Biochemist: The target is an SDR family NAD(P)-dependent oxidoreductase from Clostridioides difficile, possibly just one domain, and the binder is a nanobody.

Target sequence: MRKVALVVGGGRSLGEYLSKHLAKVGYNVAIADLNEDNAKKVAEEIKTEFGCKSVGYGCNAIDERQVISTVKAIENDFDRIDLLVYNAGVAVSNKLTDFGY

Starting nanobody: EVQLVESGGGLVQPGGSLRLSCAASGRTSSTILMGWYRQAPGKGRELVAGIFVLDDSTGYADSVKGRFTISRDNAKNTLYLQMNSLRPEDTAVYYCAFYPSTKRPNIIVLPQYWGQGTLVTVSS

Predicted structure:
């Protein structure tokens, strides 16, 4: 089963680069960004360029309810999370650890 | 367990250069991605540069592209950040982070390992 990476802040700048590179090296990529349209655009580009699974999510990473909802949506869509790349100026990684990721 | 120790920070004038080092010890053999974060006073931490272990490809935040270079020395288990053309806006505590990789669906929360940071002050 192909490994899954979640990139927080993955819809722009360095996060976009990291998302695309993870796809290149063999990950399916979930992209969370405050700007949902940017996350979806990067996900579509990944699918087109690398032919792997990618889905974009709008998520305000400092809002615990949105983080929980987003993680559940990713789990539903991908069944697993193997790698978390934190690229936002917030401490969202502790919340994801609390859910066993 | 991985221990990370940053060094190389200091006071430097605008336009100057510094080279940060991050020495890693412990079990680092499963690392897939290494990165440098920074935290300015009153701000959250942001990832400024990353390097992928398998192919050494690198990525940079827009604010540092062309000025900062991430590199590593696999033999010494050391990550570097060469910072050129420093600006007052680069003033921050700089942290390295190592992102483990797994062959199985282990839960990985990144960054999993942080150092204490090294302070970079850019001021005249």
């Amino acid at each position: 089963m192909r490994k899954v990476a979640l990139v927080v802040g993955g819809g722009r700048s360095l996060g976009e680069y990291l998302s695309k590179h993870l796809a290149k090296v063999g990950y399916n990529v979930a992209i969370a960004d405050l700007n949902e349209d940017n996350a979806k655009k990067v996900a579509e580009e990944i699918k087109t360029e690398f032919g792997c699974k990618s889905v974009g999510y709008g998520c305000n990473a400092i809002d615990e309810r949105q983080v929980i909802s987003t993680v559940k949506a990713i789990e539903n869509d991908f069944d697993r999370i193997d790698l978390l790349v934190y690229n936002a100026g917030v401490a969202v990684s502790n919340k994801l650890t609390d859910f066993g990721y | 367990e991985v221990q990370l120790v940053e060094s190389g920070g200091g006071l430097v004038q605008p336009g100057g250069s510094l080279r940060l080092s991050c020495a890693a010890s412990g079990r680092t053999s499963s690392t897939i991605l290494m990165g440098w974060y920074r935290q300015a006073p009153g701000k959250g931490r942001e990832l400024v540069a990353g390097i992928f272990v398998l192919d050494d490809s690198t990525g940079y935040a827009d604010s540092v592209k062309g000025r900062f270079t991430i590199s590593r020395d696999n033999a010494k288990n050391t990550l570097y950040l060469q910072m050129n053309s420093l600006r007052p806006e680069d003033t921050a505590v700089y942290y390295c982070a190592f992102y483990p990789s797994t062959k199985r669906p282990n839960i990985i929360v990144l960054p999993q390992y942080w150092g204490q940071g090294t302070l970079v002050t850019v001021s005249s």

How does it sit?

Structural biologist: The structures and binding effects here are calculated, not observed experimentally. Numbering is sequential along each chain, without an antibody scheme. CDR2 lies against the target helix carrying Y17, L18, H21 and L22. CDR1 and CDR3 meet the target's L83–Y86 strand, while framework residues reach its S13, L14, Y86 and N87. This design is our initial reference.

Biochemist: The binder's I32 rests against target Y27 and L83, and its P105 against target R80. What does I32L/P105G do to binding?

Structural biologist: Nothing notable; predicted binding holds steady, and we keep the reference. The pose shifts, leaving L32 without a consistent partner and G105 grazing target Y101. New contacts with target L14, Y17 and L18 may offset losses elsewhere.

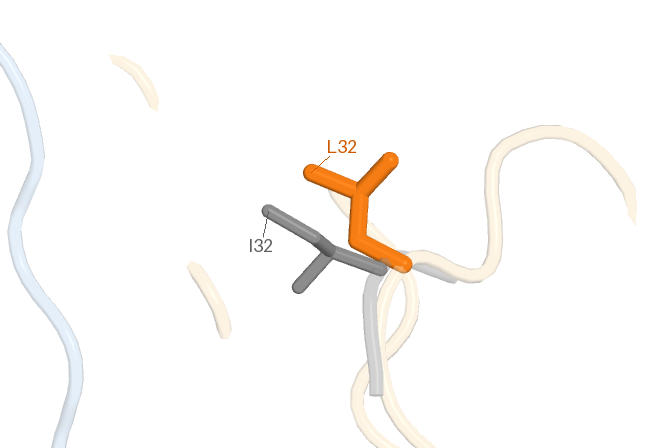
I32L, with the old binder overlaid on the new pose and no target residue near enough to draw; close-ups show old side chains gray, new ones orange and target residues blue. Only one of the repeated predictions is pictured each time, with dashes for its possible hydrogen bonds; the discussion ignores those that don't recur across predictions.

Biochemist: D55 in CDR2 hydrogen-bonds to target H21, and I108 in CDR3 brushes target L84 and Y101. Does the D55S/I108L variant lose affinity?

Structural biologist: Yes, predicted affinity is lost. The candidate has no reliable placement, so I can't tell whether the missing charge or the reshaped hydrophobic side chain is responsible.

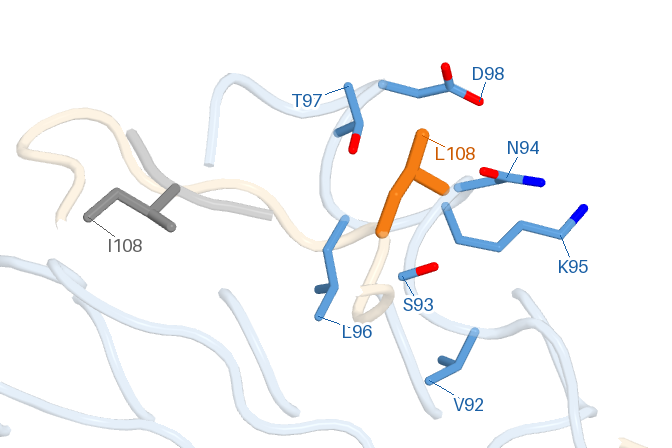
I108L overlaid on the earlier pose, beside target V92–D98.

Biochemist: In CDR3, P100 lightly contacts target L83, and R104 target D82. Should I prioritize P100L/R104Y?

Structural biologist: No, deprioritize it; predicted binding falls and the docking is uncertain. Proline may brace the loop, and arginine may complement the acidic D82, but their effects aren't separable.

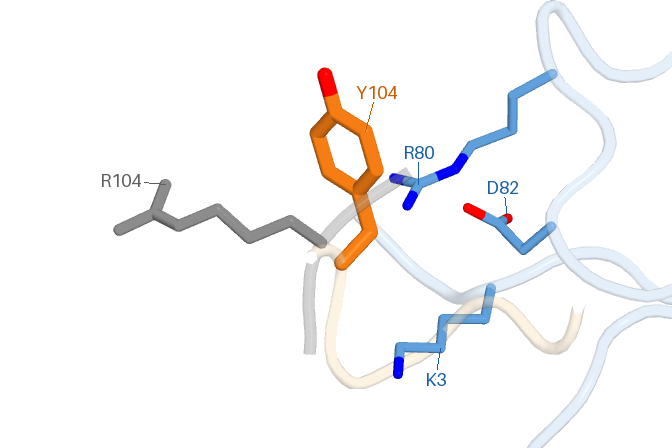
R104Y overlaid on the earlier pose, near target K3, R80 and D82.

Biochemist: The binder's L110 leans on target L84. I'd welcome your opinion on whether L110E pushes affinity up or down.

Structural biologist: Down, by prediction, with no dependable pose. Glutamate probably pays to shed water beside a leucine that offers its charge nothing in return.

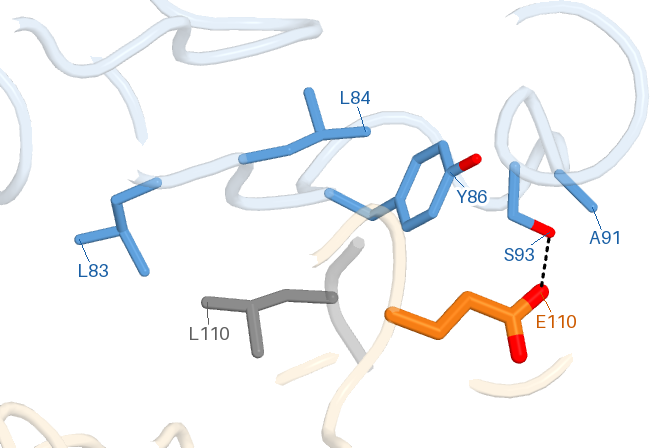
L110E near target L83, L84 and Y86.

Biochemist: T58 in CDR2 hydrogen-bonds through its backbone to target Y17. Does T58S give better affinity than the reference?

Structural biologist: Yes, much better predicted affinity, and it becomes the reference. The backbone bond stays. Binder L33 gains contact with target L18, L47 forms a backbone bond with target N87, and S57 trades its hydrogen bond to target H21 for packing. Dropping threonine's methyl may let the binder settle more comfortably.

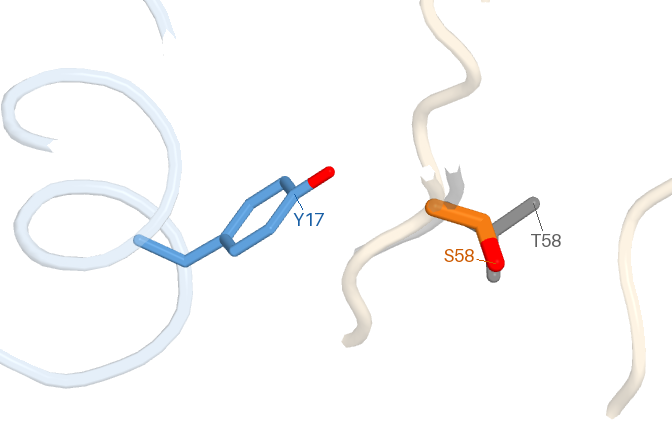
T58S beside target Y17.

Biochemist: With S58 now making that backbone bond to target Y17, what does S58W do to binding?

Structural biologist: It greatly weakens predicted binding, and no convincing complex emerges. The bulky indole plausibly disturbs how CDR2 lies along the helix.

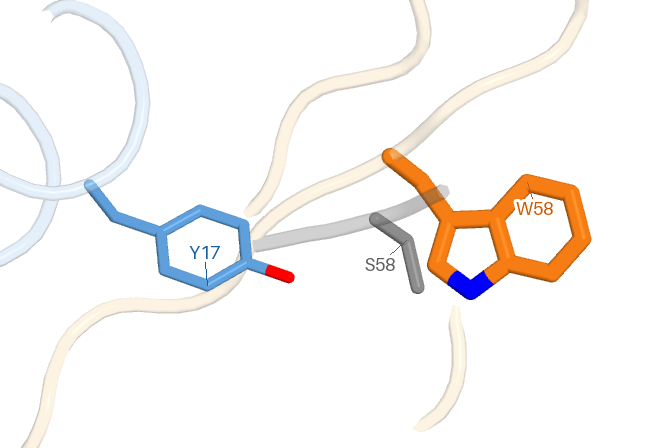
S58W beside target Y17.

Biochemist: F52 in CDR2 covers target Y17, L18, H21 and L22, while I107 in CDR3 skims target I81. Does F52E/I107Y lose affinity?

Structural biologist: Yes, the predicted loss is large, and the placement is unreliable. I suspect the charge replacing an aromatic ring on that largely hydrophobic patch, though I107Y could contribute.

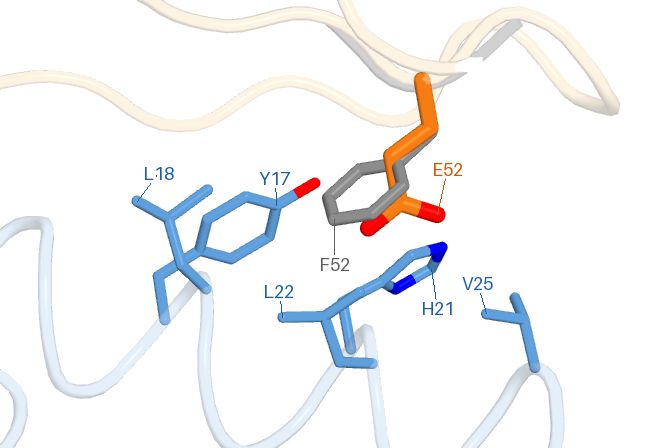
F52E overlaid on the earlier pose, facing target Y17, L18, H21 and L22.

Biochemist: In CDR3, Y99 sits against target V85, and T102 just reaches target D82. Should I prioritize Y99V/T102L?

Structural biologist: No; predicted binding falls sharply, without a trustworthy pose. Valine may be too short to cover the strand, and leucine lacks threonine's hydroxyl. Either could matter.

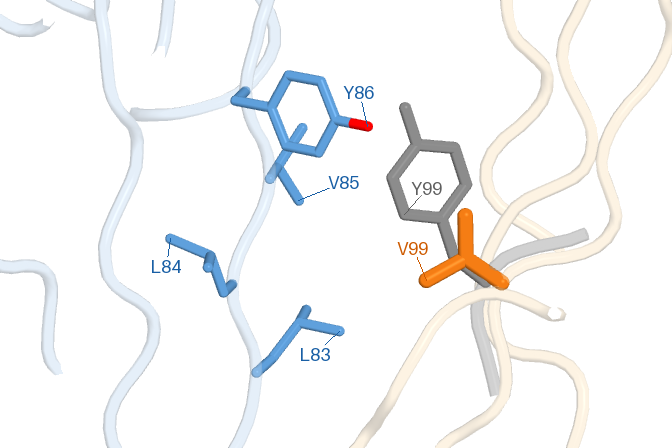
Y99V overlaid on the earlier pose, by target L83–Y86.

Biochemist: The binder's S57 hydrogen-bonds to target Y17 through backbone and side chain and touches target H21; Y99 meets target V85. Would you say S57G/Y99W pushes affinity up or down?

Structural biologist: Up, in the prediction, and this is the new reference. W99 spans target L83 and V85 and hydrogen-bonds to the L84 backbone. G57 only grazes Y17 and H21, while binder D55 now nestles against H21. The indole's breadth and NH donor seem suited to the strand, but glycine may share the credit.

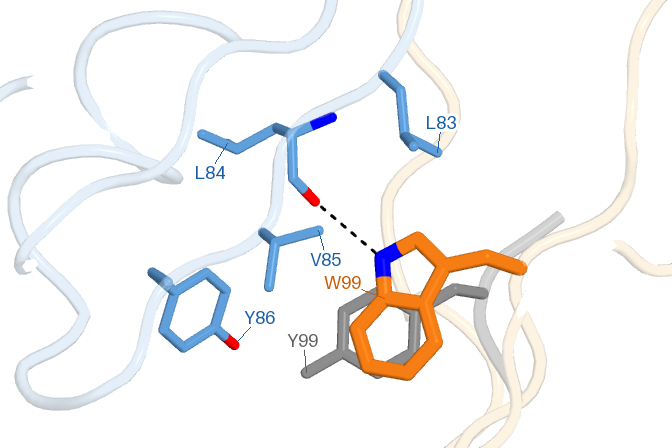
Y99W beside target L83–Y86.

Biochemist: So D55 both hydrogen-bonds to target H21 and rests against it. Does D55S alone improve on the reference's affinity?

Structural biologist: No, predicted affinity is far poorer. Serine keeps a hydrogen bond to H21 but loses the packing, and binder L54 comes off target V25. A hydrogen bond alone seems insufficient; aspartate's size or charge probably matters.

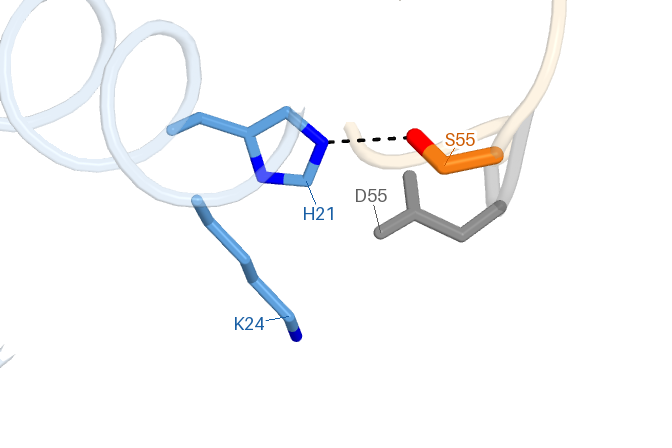
D55S near target H21 and K24.

Biochemist: In CDR3, L110 contacts target L84, while Y113 has no regular partner. What does L110I/Y113F do to binding?

Structural biologist: It strengthens predicted binding, so both substitutions enter the reference. I110 still meets L84, and F113 lightly touches target Y86. Both suit a hydrophobic surface, though such small contact changes don't reveal which helps.

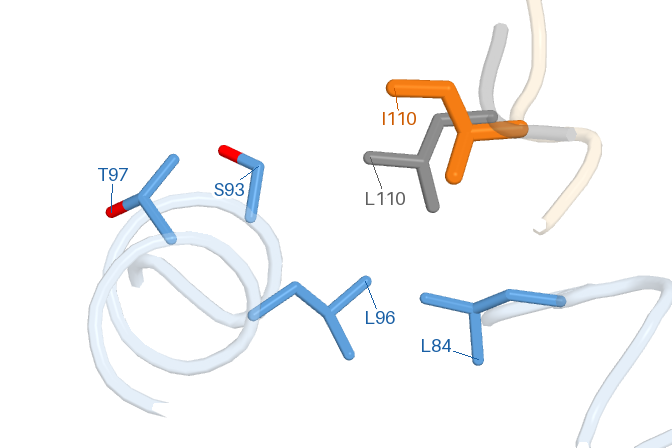
L110I near target L84, S93, L96 and T97.

Biochemist: The binder's L54 lies against target V25, and S58 bonds to target Y17. Does L54G/S58L lose affinity?

Structural biologist: Yes, affinity is predicted to drop. Glycine gives up the V25 contact, while L58 keeps the backbone bond. Lost hydrophobic coverage, added bulk at 58, or both could explain it.

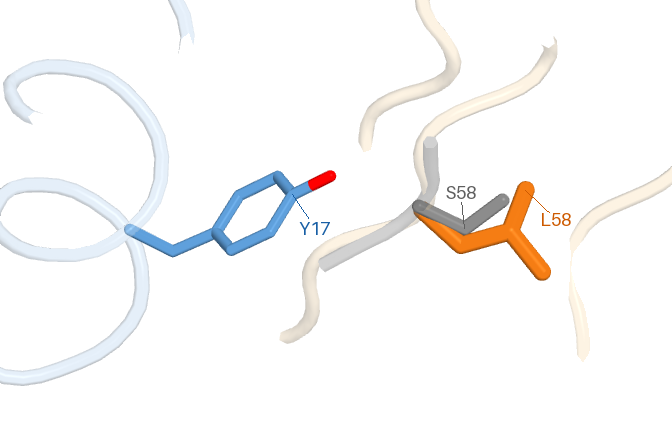
S58L beside target Y17.

Biochemist: G59 in CDR2 brushes target L14 and Y17, and P105 in CDR3 brushes target R80. Should I prioritize G59R/P105L?

Structural biologist: No, predicted binding falls steeply and the pose is unresolved. Arginine may crowd the helix, though replacing proline could also unsettle CDR3.

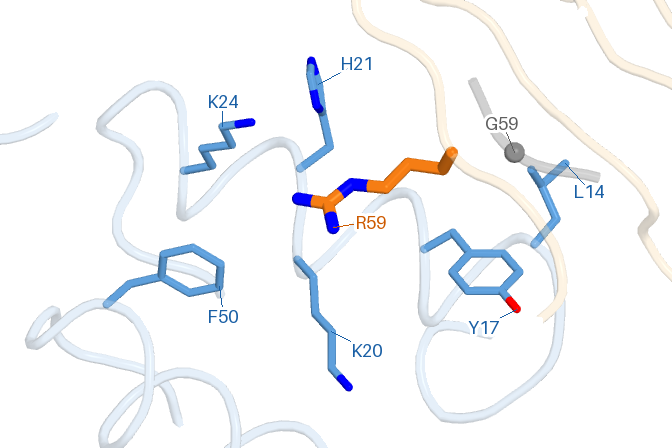
G59R near target L14, Y17, K20 and H21.

Biochemist: Back to S58 and its backbone bond with target Y17. In your view, does the reversion S58T push affinity up or down?

Structural biologist: Down, as modelled. The bond survives, so the contacts don't explain it. Still, serine beats threonine in both backgrounds, which suggests that even an extra methyl is unwelcome.

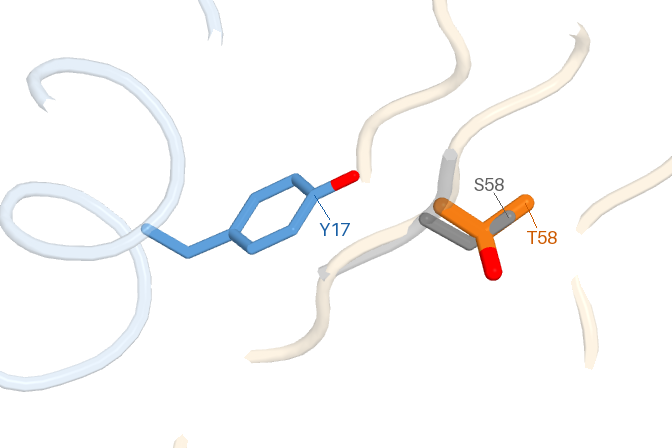
S58T beside target Y17.

Biochemist: V109 in CDR3 pairs its backbone with target D82 and L84 and touches L83. With S58 bonded to target Y17 as before, does S58T/V109I beat the reference's affinity?

Structural biologist: No, predicted affinity is poorer. T58 keeps its bond, but I109 loses the pairing and only skims L84, while binder R45 picks up target V90. Losing the pairing looks unfavorable, yet S58T alone already lowers the prediction, so I can't assign blame to isoleucine.

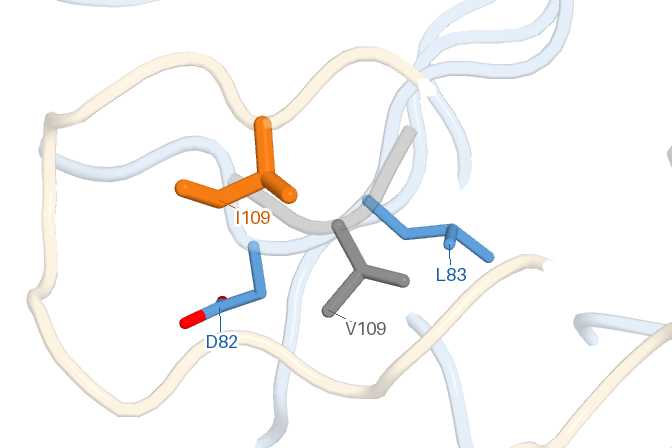
V109I beside target D82 and L83.

Biochemist: In CDR3, T102's backbone hydrogen-bonds to target K3, and P111 rests on target Y86. What does T102I/P111A do to binding?

Structural biologist: It weakens predicted binding substantially, leaving no credible pose. Alanine sacrifices proline's rigidity and its ring against tyrosine, while isoleucine removes a hydroxyl. Either might disrupt the loop.

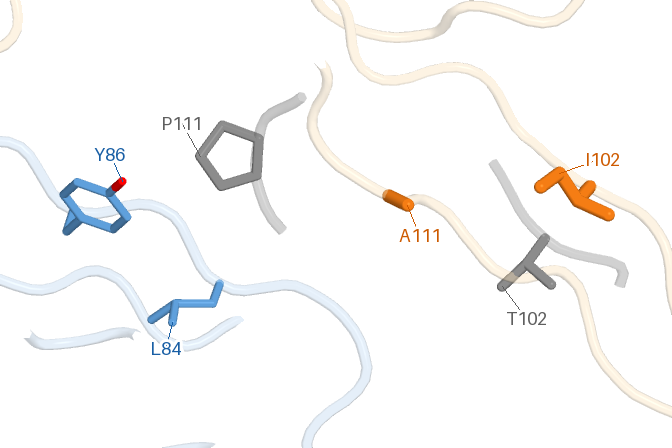
P111A/T102I overlaid on the earlier pose, with target L84 and Y86.

Biochemist: L33 in CDR1 contacts target L18. Does L33F lose affinity?

Structural biologist: Yes, predicted affinity declines. F33 still reaches L18, and binder D62 adds a hydrogen bond to target S13, but F52 loses contact with target Y17. The larger ring may nudge F52 out of place.

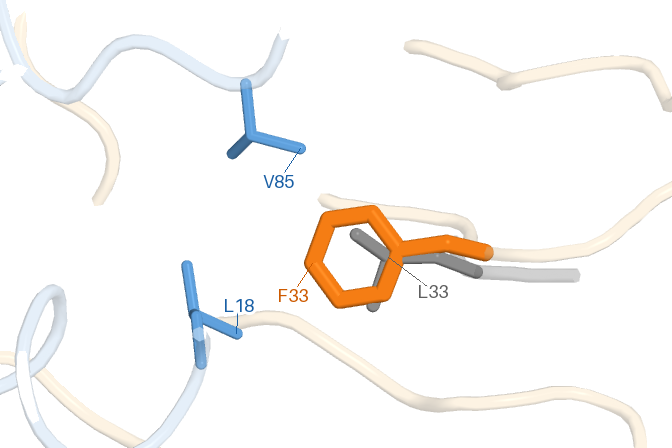
L33F near target L18 and V85.

Biochemist: The binder's I107 grazes target D82, while I108 now sits among target I81, D82, L83, L96 and Y101. Should I prioritize I107F/I108P?

Structural biologist: No, predicted binding falls. F107 only brushes target I81, and P108 meets just I81 and L84. Binder D62 gains a bond to target S13, but Y37 loses packing with target Y86, and the backbone bonds from L47 to target N87 and V109 to target D82 disappear. Proline may distort the paired segment, though it isn't tested alone.

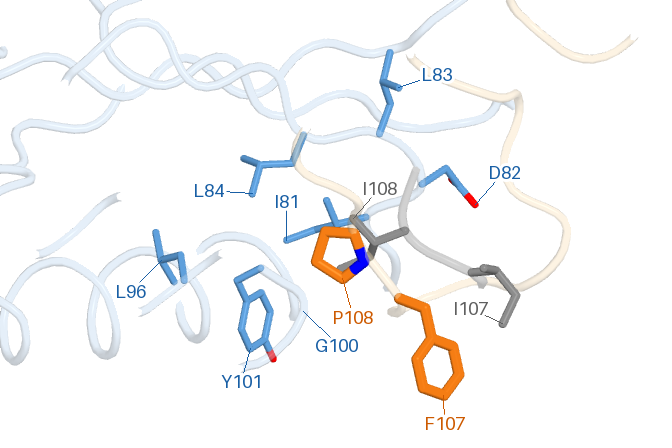
I108P/I107F with target I81–L84, L96 and Y101.

Biochemist: G50 in CDR2 lightly touches target L14, as P105 does target R80. Do you expect G50W/P105V to push affinity up or down?

Structural biologist: Far down, according to the prediction, and the placement is doubtful. Tryptophan may not fit where glycine approaches the helix, but valine at 105 could also be costly.

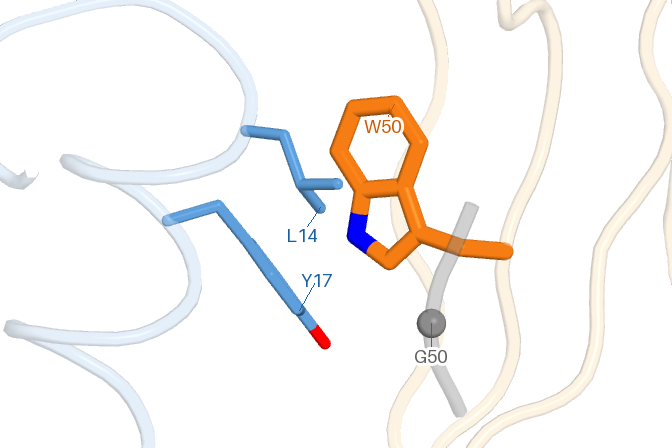
G50W near target L14 and Y17.

Biochemist: Which design comes out best overall?

Structural biologist: The one carrying S57G/T58S/Y99W/L110I/Y113F. Its interface is confidently modelled, and its predicted binding is far better than the starting design's.

Its sequence is: EVQLVESGGGLVQPGGSLRLSCAASGRTSSTILMGWYRQAPGKGRELVAGIFVLDDGSGYADSVKGRFTISRDNAKNTLYLQMNSLRPEDTAVYYCAFWPSTKRPNIIVIPQFWGQGTLVTVSS

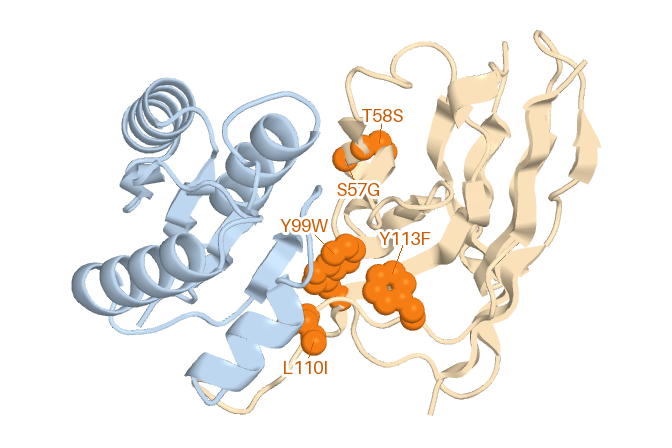
The final complex, with the target pale blue, the binder pale orange and side chains that differ from the start as orange spheres.

Biochemist: What does this target want from a binder?

Structural biologist: The predictions favor a close fit to its helix and neighboring strand. At the helix, that means aromatic F52 over target Y17, L18, H21 and L22, leucines at 33 and 54 against target L18 and V25, and aspartate at 55 beside target H21. Position 58 bonds to Y17 through its backbone and does best with a small serine.

At the strand, they favor W99 across target L83 and V85, introduced together with G57, and a hydrophobic CDR3 stretch. There I108 reaches target I81, L96 and Y101, V109 pairs with the target backbone, I110 meets target L84, and P111 meets target Y86. Binder Y37, L47, D62 and T102 add hydrogen bonds to target Y86, N87, S13 and K3, respectively.

The predictions argue against glutamate at 110, serine at 55, phenylalanine at 33 and the larger residues tried at 58. From paired substitutions, and so less certainly, they also discourage charge at 52, bulk at 50 or 59, a small side chain at 99 and proline at 108.